# Nanobody mutations against a bacterial type I secretion domain

The target was the bacterial type I secretion C-terminal target domain (VC_A0849 subclass).

Target sequence: MELMDFYNAIGENYDLLLSRLLSSDRIEKYLTIFFSENSIADLKNQIINNEFQSAINTAHTLKGVTSTLGFDRLASDICVIHGVLKNNETEKAGILCQKIVEEYERIYKLWCNIHSKDGVL

Starting nanobody, numbered sequentially rather than by an antibody scheme: QVQLQESGGGLVQAGGSLRLSCTTSGFTDSIFLVSWFRQAPGEEREFVGRIFVRDDVTRYADSVKGRFTISRDNAKNTFYLQMNSLKTEDTAVYYCAAVLRGTLENYWGQGTQVTVSS

Backbone model:
Amino acid sequence: MELMDFYNAIGENYDLLLSRLLSSDRIEKYLTIFFSENSIADLKNQIINNEFQSAINTAHTLKGVTSTLGFDRLASDICVIHGVLKNNETEKAGILCQKIVEEYERIYKLWCNIHSKDGVL
Amino acid sequence: QVQLQESGGGLVQAGGSLRLSCTTSGFTDSIFLVSWFRQAPGEEREFVGRIFVRDDVTRYADSVKGRFTISRDNAKNTFYLQMNSLKTEDTAVYYCAAVLRGTLENYWGQGTQVTVSS
């Protein structure tokens, strides 16, 4: 599965992303960093452990990262949970977090199928 | 830093099986994935397979699908390449390589020879 096929499978616009980042190699590098850090799991754990200020900070960072990577749907959901957390709506935050984690895990599994030409990545 | 050492290579008859080990040490909790590569004399290095440490998702080159299996034993900090139904074309030096989380630093073992005789 090529990088364009991956973005098409998740319903995102690869051509727009490529025009902004100018390099498929850069996109692949940033994706690998994102998935290796697994910060969505940090957000989940922070919410589960009632670490809501940390969750707000993590959501803020994740909105920027996911938007930069062209995950516009995921970034939109993260923007919503960021606001919900700031308003102390913890039950809504839990529901939204489950949605975000499910979408992230689907995207991650598809990403694991990207072919690499040149070494360990 | 992470150190990797392959072992378990040797001479095996076509149709036979062999299990390679990749023992890791150092910052092993930071490993994001481990890949197996192979290189025959005069050939370019070829991807064999990969395991993602978080959830043991695996991926294989088409040439080895159904014959090779990657697994790991966390207690021993070891990754395995189980090679079944070996062919003479599988003769190569086999390498394991690790990528660390966040930094994407790459670490390679020294390699182990696998020779498949007809």

Structures and outcomes were computed rather than measured, so every statement about binding is a prediction from a modelled interface.

## CDR2 and CDR3 contacts

With R59Y+G102Y, the predicted interaction with the target suffered. In the parent, CDR2's Arg59 lay against target Asn113 and His115 and hydrogen-bonded to the histidine. Tyrosine touched target Cys112, Asn113 and Ser116 but lacked that bond. In CDR3, Tyr102 kept the glycine's backbone hydrogen bond to target Ser36 and also reached Glu37. The extra aromatic bulk brought no net benefit, although the cost could not be assigned to either mutation.

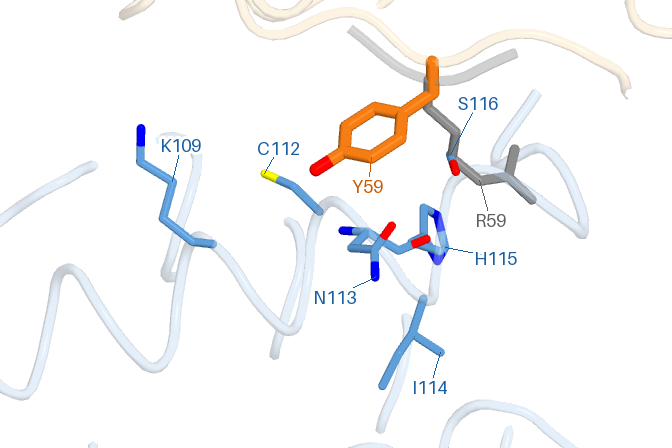
R59Y near target Cys112, Asn113, His115 and Ser116, with the old side chain gray, the new one orange and target residues blue. Each close-up shows one of several predicted models, with close polar atoms joined by dashes; the text counts only contacts that most of the models share.

Bearing R59W+L104Q, the binder was predicted to bind far less strongly. The parent's Leu104, in CDR3, rested on a helical patch formed by target Lys29, Thr32 and Ile33. Glutamine may have suited that surface poorly, and tryptophan may have been too bulky in Arg59's place. The candidate could not be positioned reliably on the target, so both ideas remained inferences.

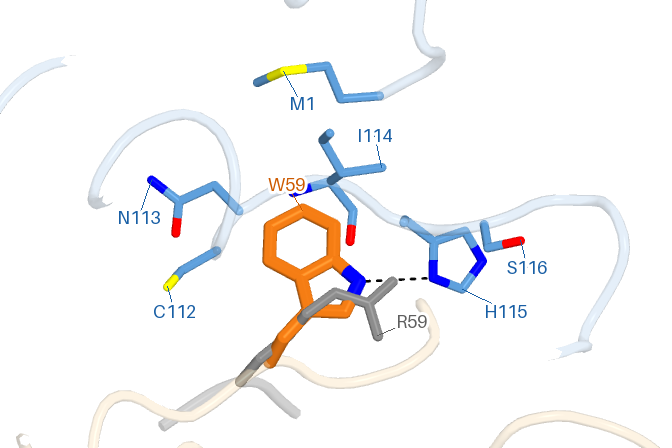
R59W beside the target stretch from Cys112 to Ser116.

## CDR1 and the target's C-terminal tail

Judged against the parent, L33F+N106P conferred improved predicted binding. Leu33 in CDR1 had only grazed target Val120, whereas phenylalanine settled against Leu121, the target's terminal residue. Binder Leu104 gained contact with Leu121 too. Pro106 in CDR3 was as marginal to target Val120 as the asparagine had been. The ring plausibly gave the hydrophobic tail a better surface to lie on, while proline may have stiffened the loop. Both mutations were carried forward.

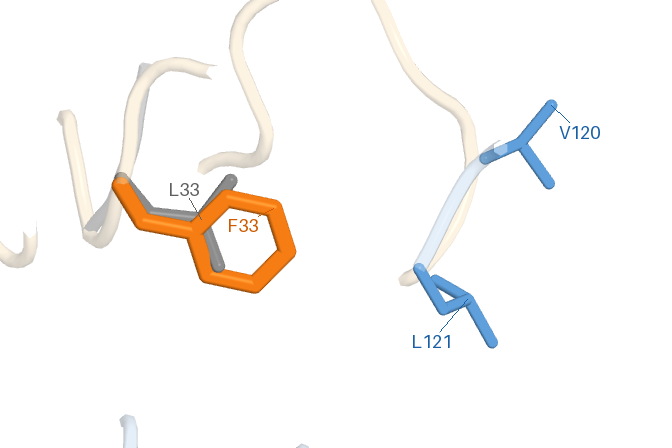
L33F with target Val120 and Leu121.

The modelled interaction between the target and the F33W+L104I candidate weakened. Trp33 gave up the packing against target Leu121 and merely brushed Val120, while Ile104 kept target Lys29, Thr32 and Leu121 but lost Ile33. Binder Arg50 and Arg59 also stopped packing against target Leu121 and His115, respectively. Both replacements were hydrophobic, which suggested that shape mattered here as well as greasiness.

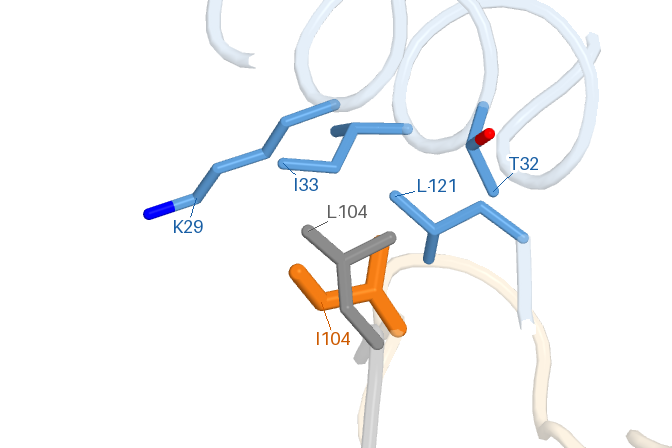
L104I among target Lys29, Thr32, Ile33 and Leu121.

## The loops facing the target's helices

Carrying F32V+V99I, the binder was expected to hold the target far more weakly. The parent's Phe32, in CDR1, spanned two helical segments of the target, touching Thr32, Phe35 and Ser36 on one and Tyr108 and Trp111 on the other. Val99 in CDR3 hardly reached target Leu121. No dependable complex emerged, but replacing a well-surrounded ring with a small valine looked the likelier cause.

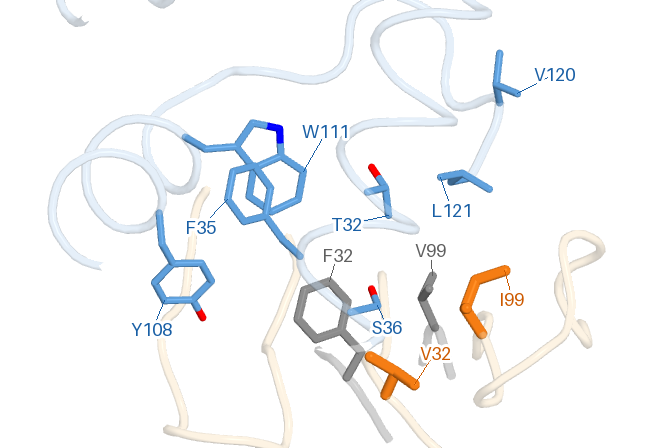
F32V+V99I with target Phe35, Tyr108, Trp111, Val120 and Leu121.

Relative to the parent, F32L+R101I greatly diminished predicted binding. Leucine kept position 32 hydrophobic but lacked a flat ring to set against target Phe35 and Trp111. In CDR3, isoleucine replaced a long, charged arginine that had leaned on target Ser36. The binding geometry was too uncertain to show what either new side chain did.

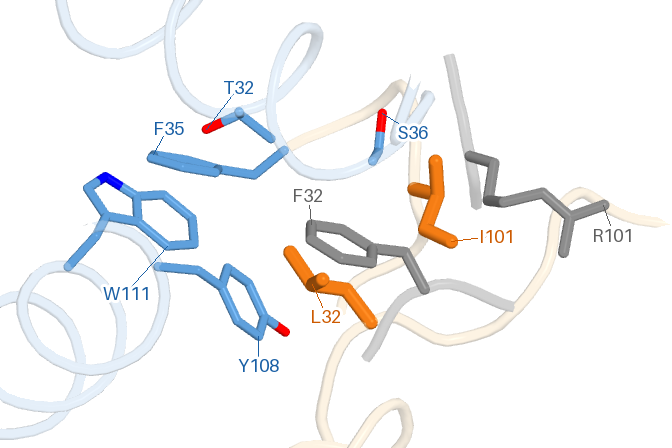
F32L+R101I with target Thr32, Phe35, Ser36, Tyr108 and Trp111.

The predicted interaction also suffered badly with R59Y+R101H. In this parent, Arg59 hydrogen-bonded to both target His115 and the backbone of Ile114, an arrangement that tyrosine's single hydroxyl would struggle to copy. Histidine meanwhile shortened the side chain facing target Ser36. Without a trustworthy placement of the candidate, either could have been responsible.

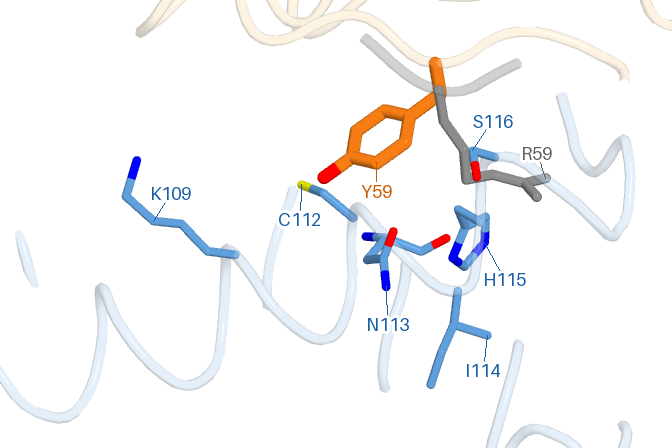
R59Y alongside target Asn113, Ile114 and His115.

With R54W+R59Y, the binder was computed to bind much less strongly. The parent's Arg54, in CDR2, formed a salt bridge with target Glu105, hydrogen-bonded to Asn38 and lay against Tyr108. Tryptophan could offer packing but no charge to pair with the glutamate. Removing two arginines probably stripped too many polar interactions from the loop, though no reliable structure was available to confirm it.

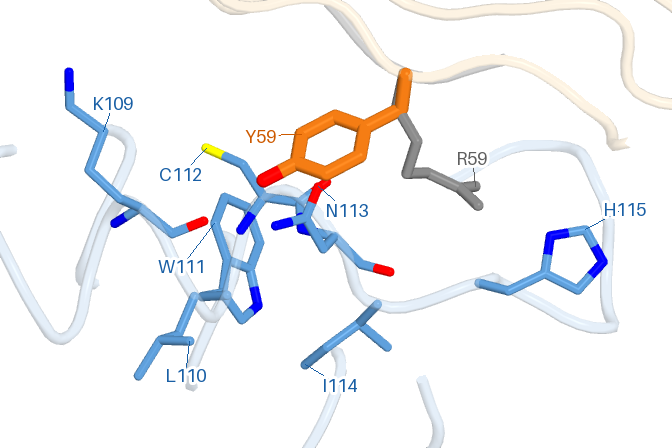
R59Y near target Cys112, Asn113 and His115, with the candidate laid onto the parent's pose.

Compared with the parent, F32W+R54Y sharply reduced predicted binding. Tryptophan preserved aromatic character at position 32 but may have crowded the space between the target's helices. Tyrosine at 54 again removed the charge opposite target Glu105. The candidate had no well-defined position on the target, leaving both explanations open.

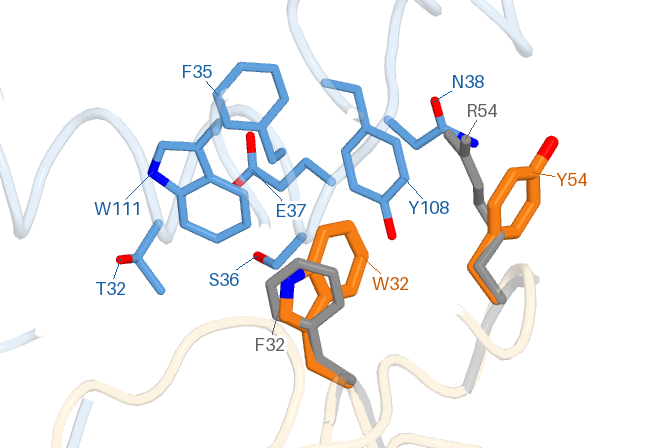
F32W+R54Y laid onto the parent's pose, near target Phe35, Asn38, Tyr108 and Trp111.

## CDR2 and the surface around target Trp111 and Cys112

The predicted interaction between the target and the V57I+R59S candidate benefited. Ile57 touched the same target residues as valine, Lys109 and Cys112, with one more carbon to bury. Ser59 gave up arginine's contacts and hydrogen-bonded to the backbone of target Cys112 instead. Binder Arg50 took over the bond to the target's Ile114 backbone but stopped packing against Leu121, and binder Asp55 lost its salt bridge to target Lys109. A closer fit around Cys112 may have outweighed those losses. The pair entered the parent together, so neither earned the credit alone.

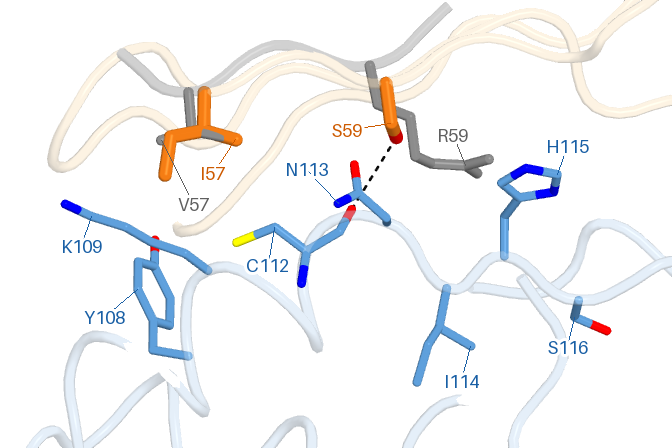
V57I+R59S with target Lys109, Cys112, Ile114 and His115.

Bearing F52L+L104I, the binder was predicted to bind less strongly. Leu52 in CDR2 still met target Trp111 and Cys112, and Ile104 still met target Lys29, Thr32 and Ile33. The one visible loss was the hydrogen bond from binder Ser59 to the target's Cys112 backbone. Contacts at the mutated positions therefore explained little, though altered shapes might have nudged CDR2.

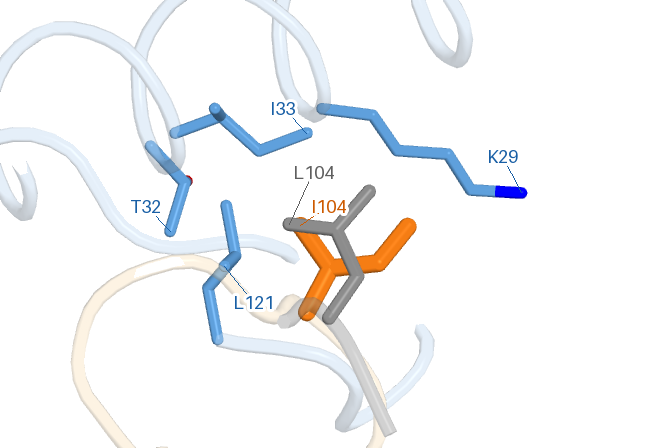
L104I facing target Lys29, Thr32, Ile33 and Leu121.

Set against the parent, F32Q+R101S conferred far poorer predicted binding. Glutamine put a polar amide where Phe32 had met the rings of target Phe35 and Trp111, and serine offered much less reach toward target Ser36 than arginine. No convincing arrangement was found, but the result fitted the idea that this aromatic patch preferred phenylalanine.

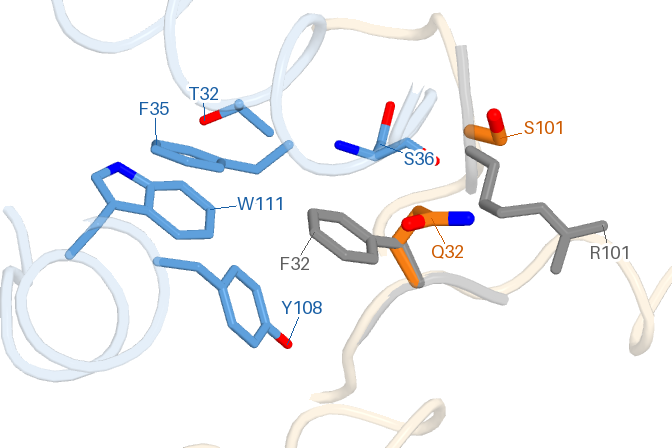
F32Q+R101S superimposed on the parent's pose, with target Phe35, Ser36 and Trp111.

For S35I+F52M, the modelled interaction deteriorated severely. The parent's Ser35, in CDR1, only skimmed target Leu121, and there may have been no room for isoleucine. Methionine replaced the rigid ring that had rested on target Trp111 and Cys112 with a flexible chain. The complex was too uncertain to separate these effects.

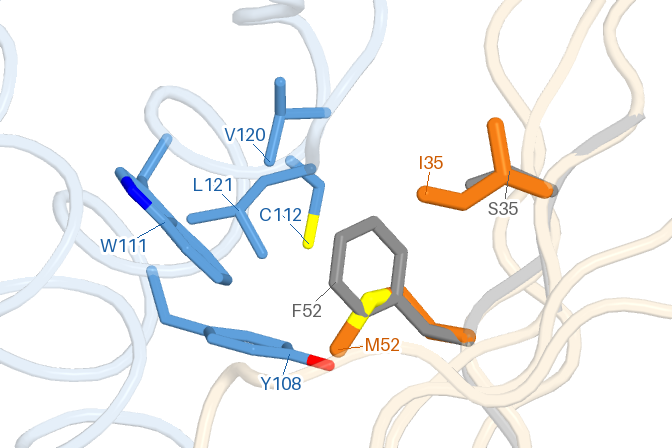
S35I+F52M laid onto the parent's pose, with target Trp111, Cys112, Val120 and Leu121.

With F32L+R50F, the binder was expected to bind much more weakly. Arg50 in CDR2 had hydrogen-bonded to the target backbone at Ile114 and Leu121, tying down both ends of the tail. A phenylalanine side chain cannot donate such bonds, and the candidate also lacked the ring at position 32. It could not be placed with any certainty, and both losses plausibly contributed.

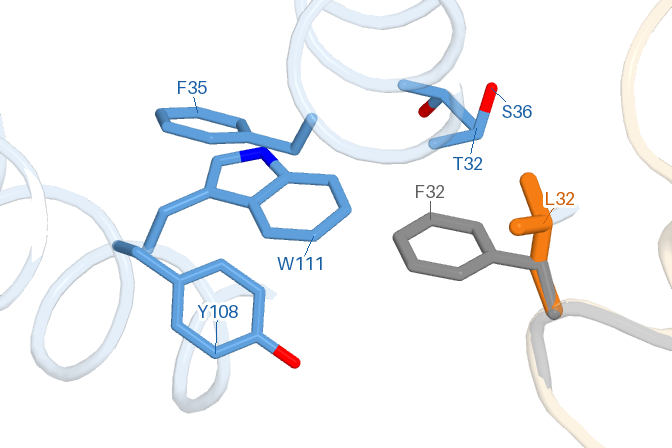
F32L overlaid on the parent's pose, near target Phe35, Tyr108 and Trp111.

## Between the target's Lys29 helix and its tail

Judged against the parent, R101T+L104E greatly diminished predicted binding. Thr101 still touched target Ser36, but Glu104 kept only target Lys29, losing Thr32 and Ile33. A carboxylate can suit a lysine yet is costly to bury against isoleucine, which may explain why the whole binder shifted. Its Arg50 moved from the backbone of target Ile114 to that of His115, framework Phe47 slid from target His115 to Ser116, and Ser59 lost its bond to target Cys112. A new hydrogen bond from binder Arg54 to target Tyr104 did not compensate.

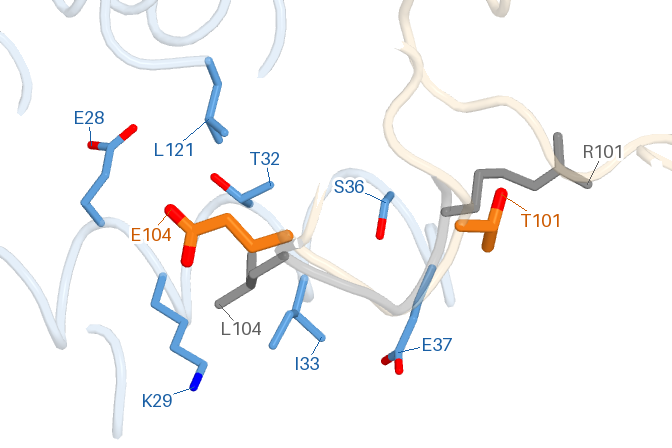
R101T+L104E with target Lys29, Thr32, Ile33 and Ser36.

The predicted interaction suffered with F33I alone. Where phenylalanine had packed against target Leu121, isoleucine made only glancing contact with it and with Trp111. Binder Phe47 also lost target His115, and binder Ser59 lost its bond to the Cys112 backbone. This single mutation showed that Phe33 mattered in its own right, probably because its ring reached the tail better than a branched aliphatic side chain.

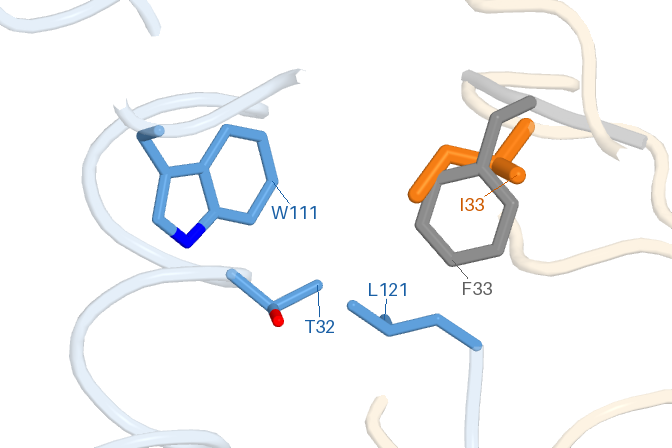
F33I with target Thr32, Trp111 and Leu121.

Bearing L104T, the binder was predicted to bind more strongly. Threonine retained leucine's contacts with target Lys29, Thr32 and Ile33 and added Leu121, while binder Arg50 regained its own packing against that residue. A compact side chain may have let the tail tuck in closer while still presenting a methyl group to the helix. No hydrogen bond from the new hydroxyl appeared, so fit seemed the better explanation. This candidate became the parent.

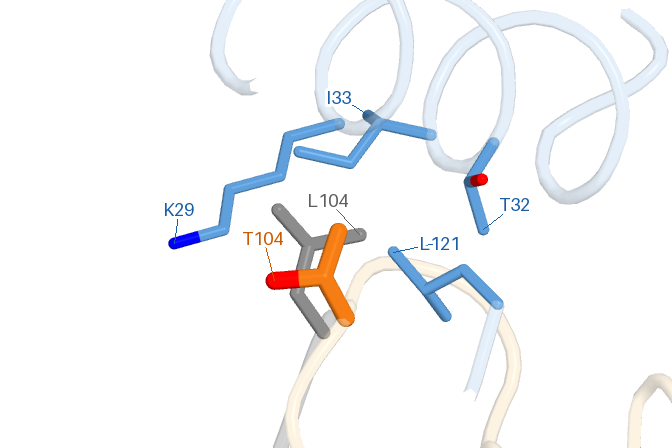
L104T with target Lys29, Thr32, Ile33 and Leu121.

Relative to that parent, I57M+T104R conferred much weaker predicted binding. Arg104 lost the helical patch entirely and scarcely reached target Leu121, against which binder Arg50 no longer packed. Met57 touched target Lys109 in place of Cys112. A long, positive side chain probably fitted poorly beside target Lys29, although the methionine may have shared the blame.

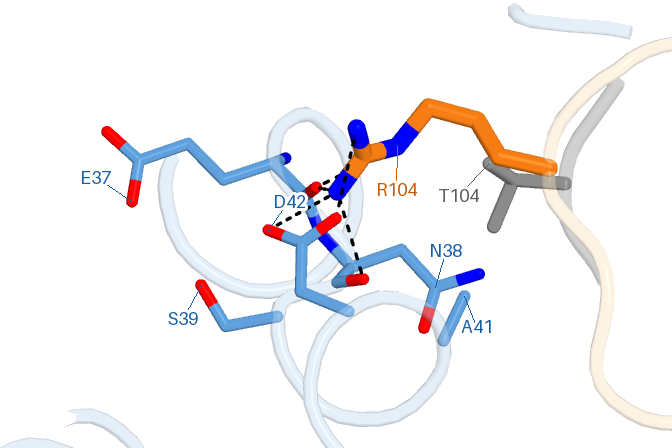
T104R with the parent laid onto the candidate's pose, near target Glu37, Asn38, Ser39 and Asp42.

## CDR2 beside target Tyr108

The predicted interaction between the target and the F52Y+D55G candidate was essentially unaffected. Tyr52 preserved the ring's packing against target Trp111 and Cys112. Gly55 lost aspartate's hydrogen bond and packing with target Tyr108, but binder Arg54 now bonded to that tyrosine through its backbone, bonded to target Tyr104 and touched Asn38. Binder Arg50 lost its bond to the target's Ile114 backbone. Gains and losses apparently cancelled, and the parent was kept.

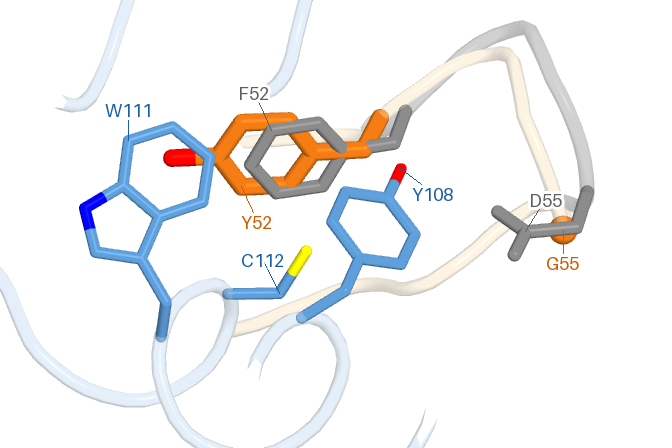
F52Y+D55G with target Tyr108, Trp111 and Cys112.

## The whole interface

The best design carried L33F+V57I+R59S+L104T+N106P and was predicted to bind far better than the start, with a confidently modelled interface.

Final sequence: QVQLQESGGGLVQAGGSLRLSCTTSGFTDSIFFVSWFRQAPGEEREFVGRIFVRDDITSYADSVKGRFTISRDNAKNTFYLQMNSLKTEDTAVYYCAAVLRGTTEPYWGQGTQVTVSS

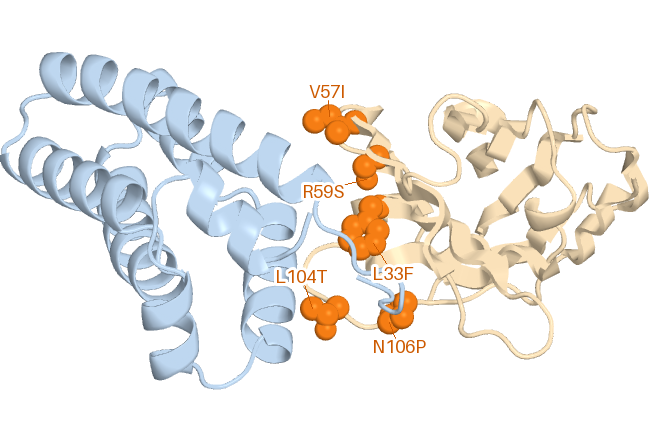
The final complex, with the target pale blue, the binder pale orange and side chains that differ from the start as orange spheres.

On the target's helices, the predictions favored aromatic packing bordered by polar contacts. Binder Phe32 met target Phe35 and Trp111, and a ring at binder position 52 covered target Trp111 and Cys112, with tyrosine tolerated alongside D55G. Binder Arg54 paired with target Glu105, Asp55 bonded to target Tyr108, and Arg101 and the Gly102 backbone engaged target Ser36.

Along the tail, they favored Phe33 against target Leu121 and Arg50 as a donor to the target backbone. Binder Pro106 and framework Phe37 and Trp108 surrounded target Val120, while Phe47 met target His115. Compact side chains did best nearby: Ser59, together with Ile57, at target Cys112, and Thr104 between the helix and the tail.

The predictions argued against replacing Phe32, trading the CDR2 arginines for aromatics, removing the ring at 33 or 52, and putting long polar or charged residues at 104. Only the preferences at 33 and 104 were isolated by single mutations, so the rest should be applied with more caution.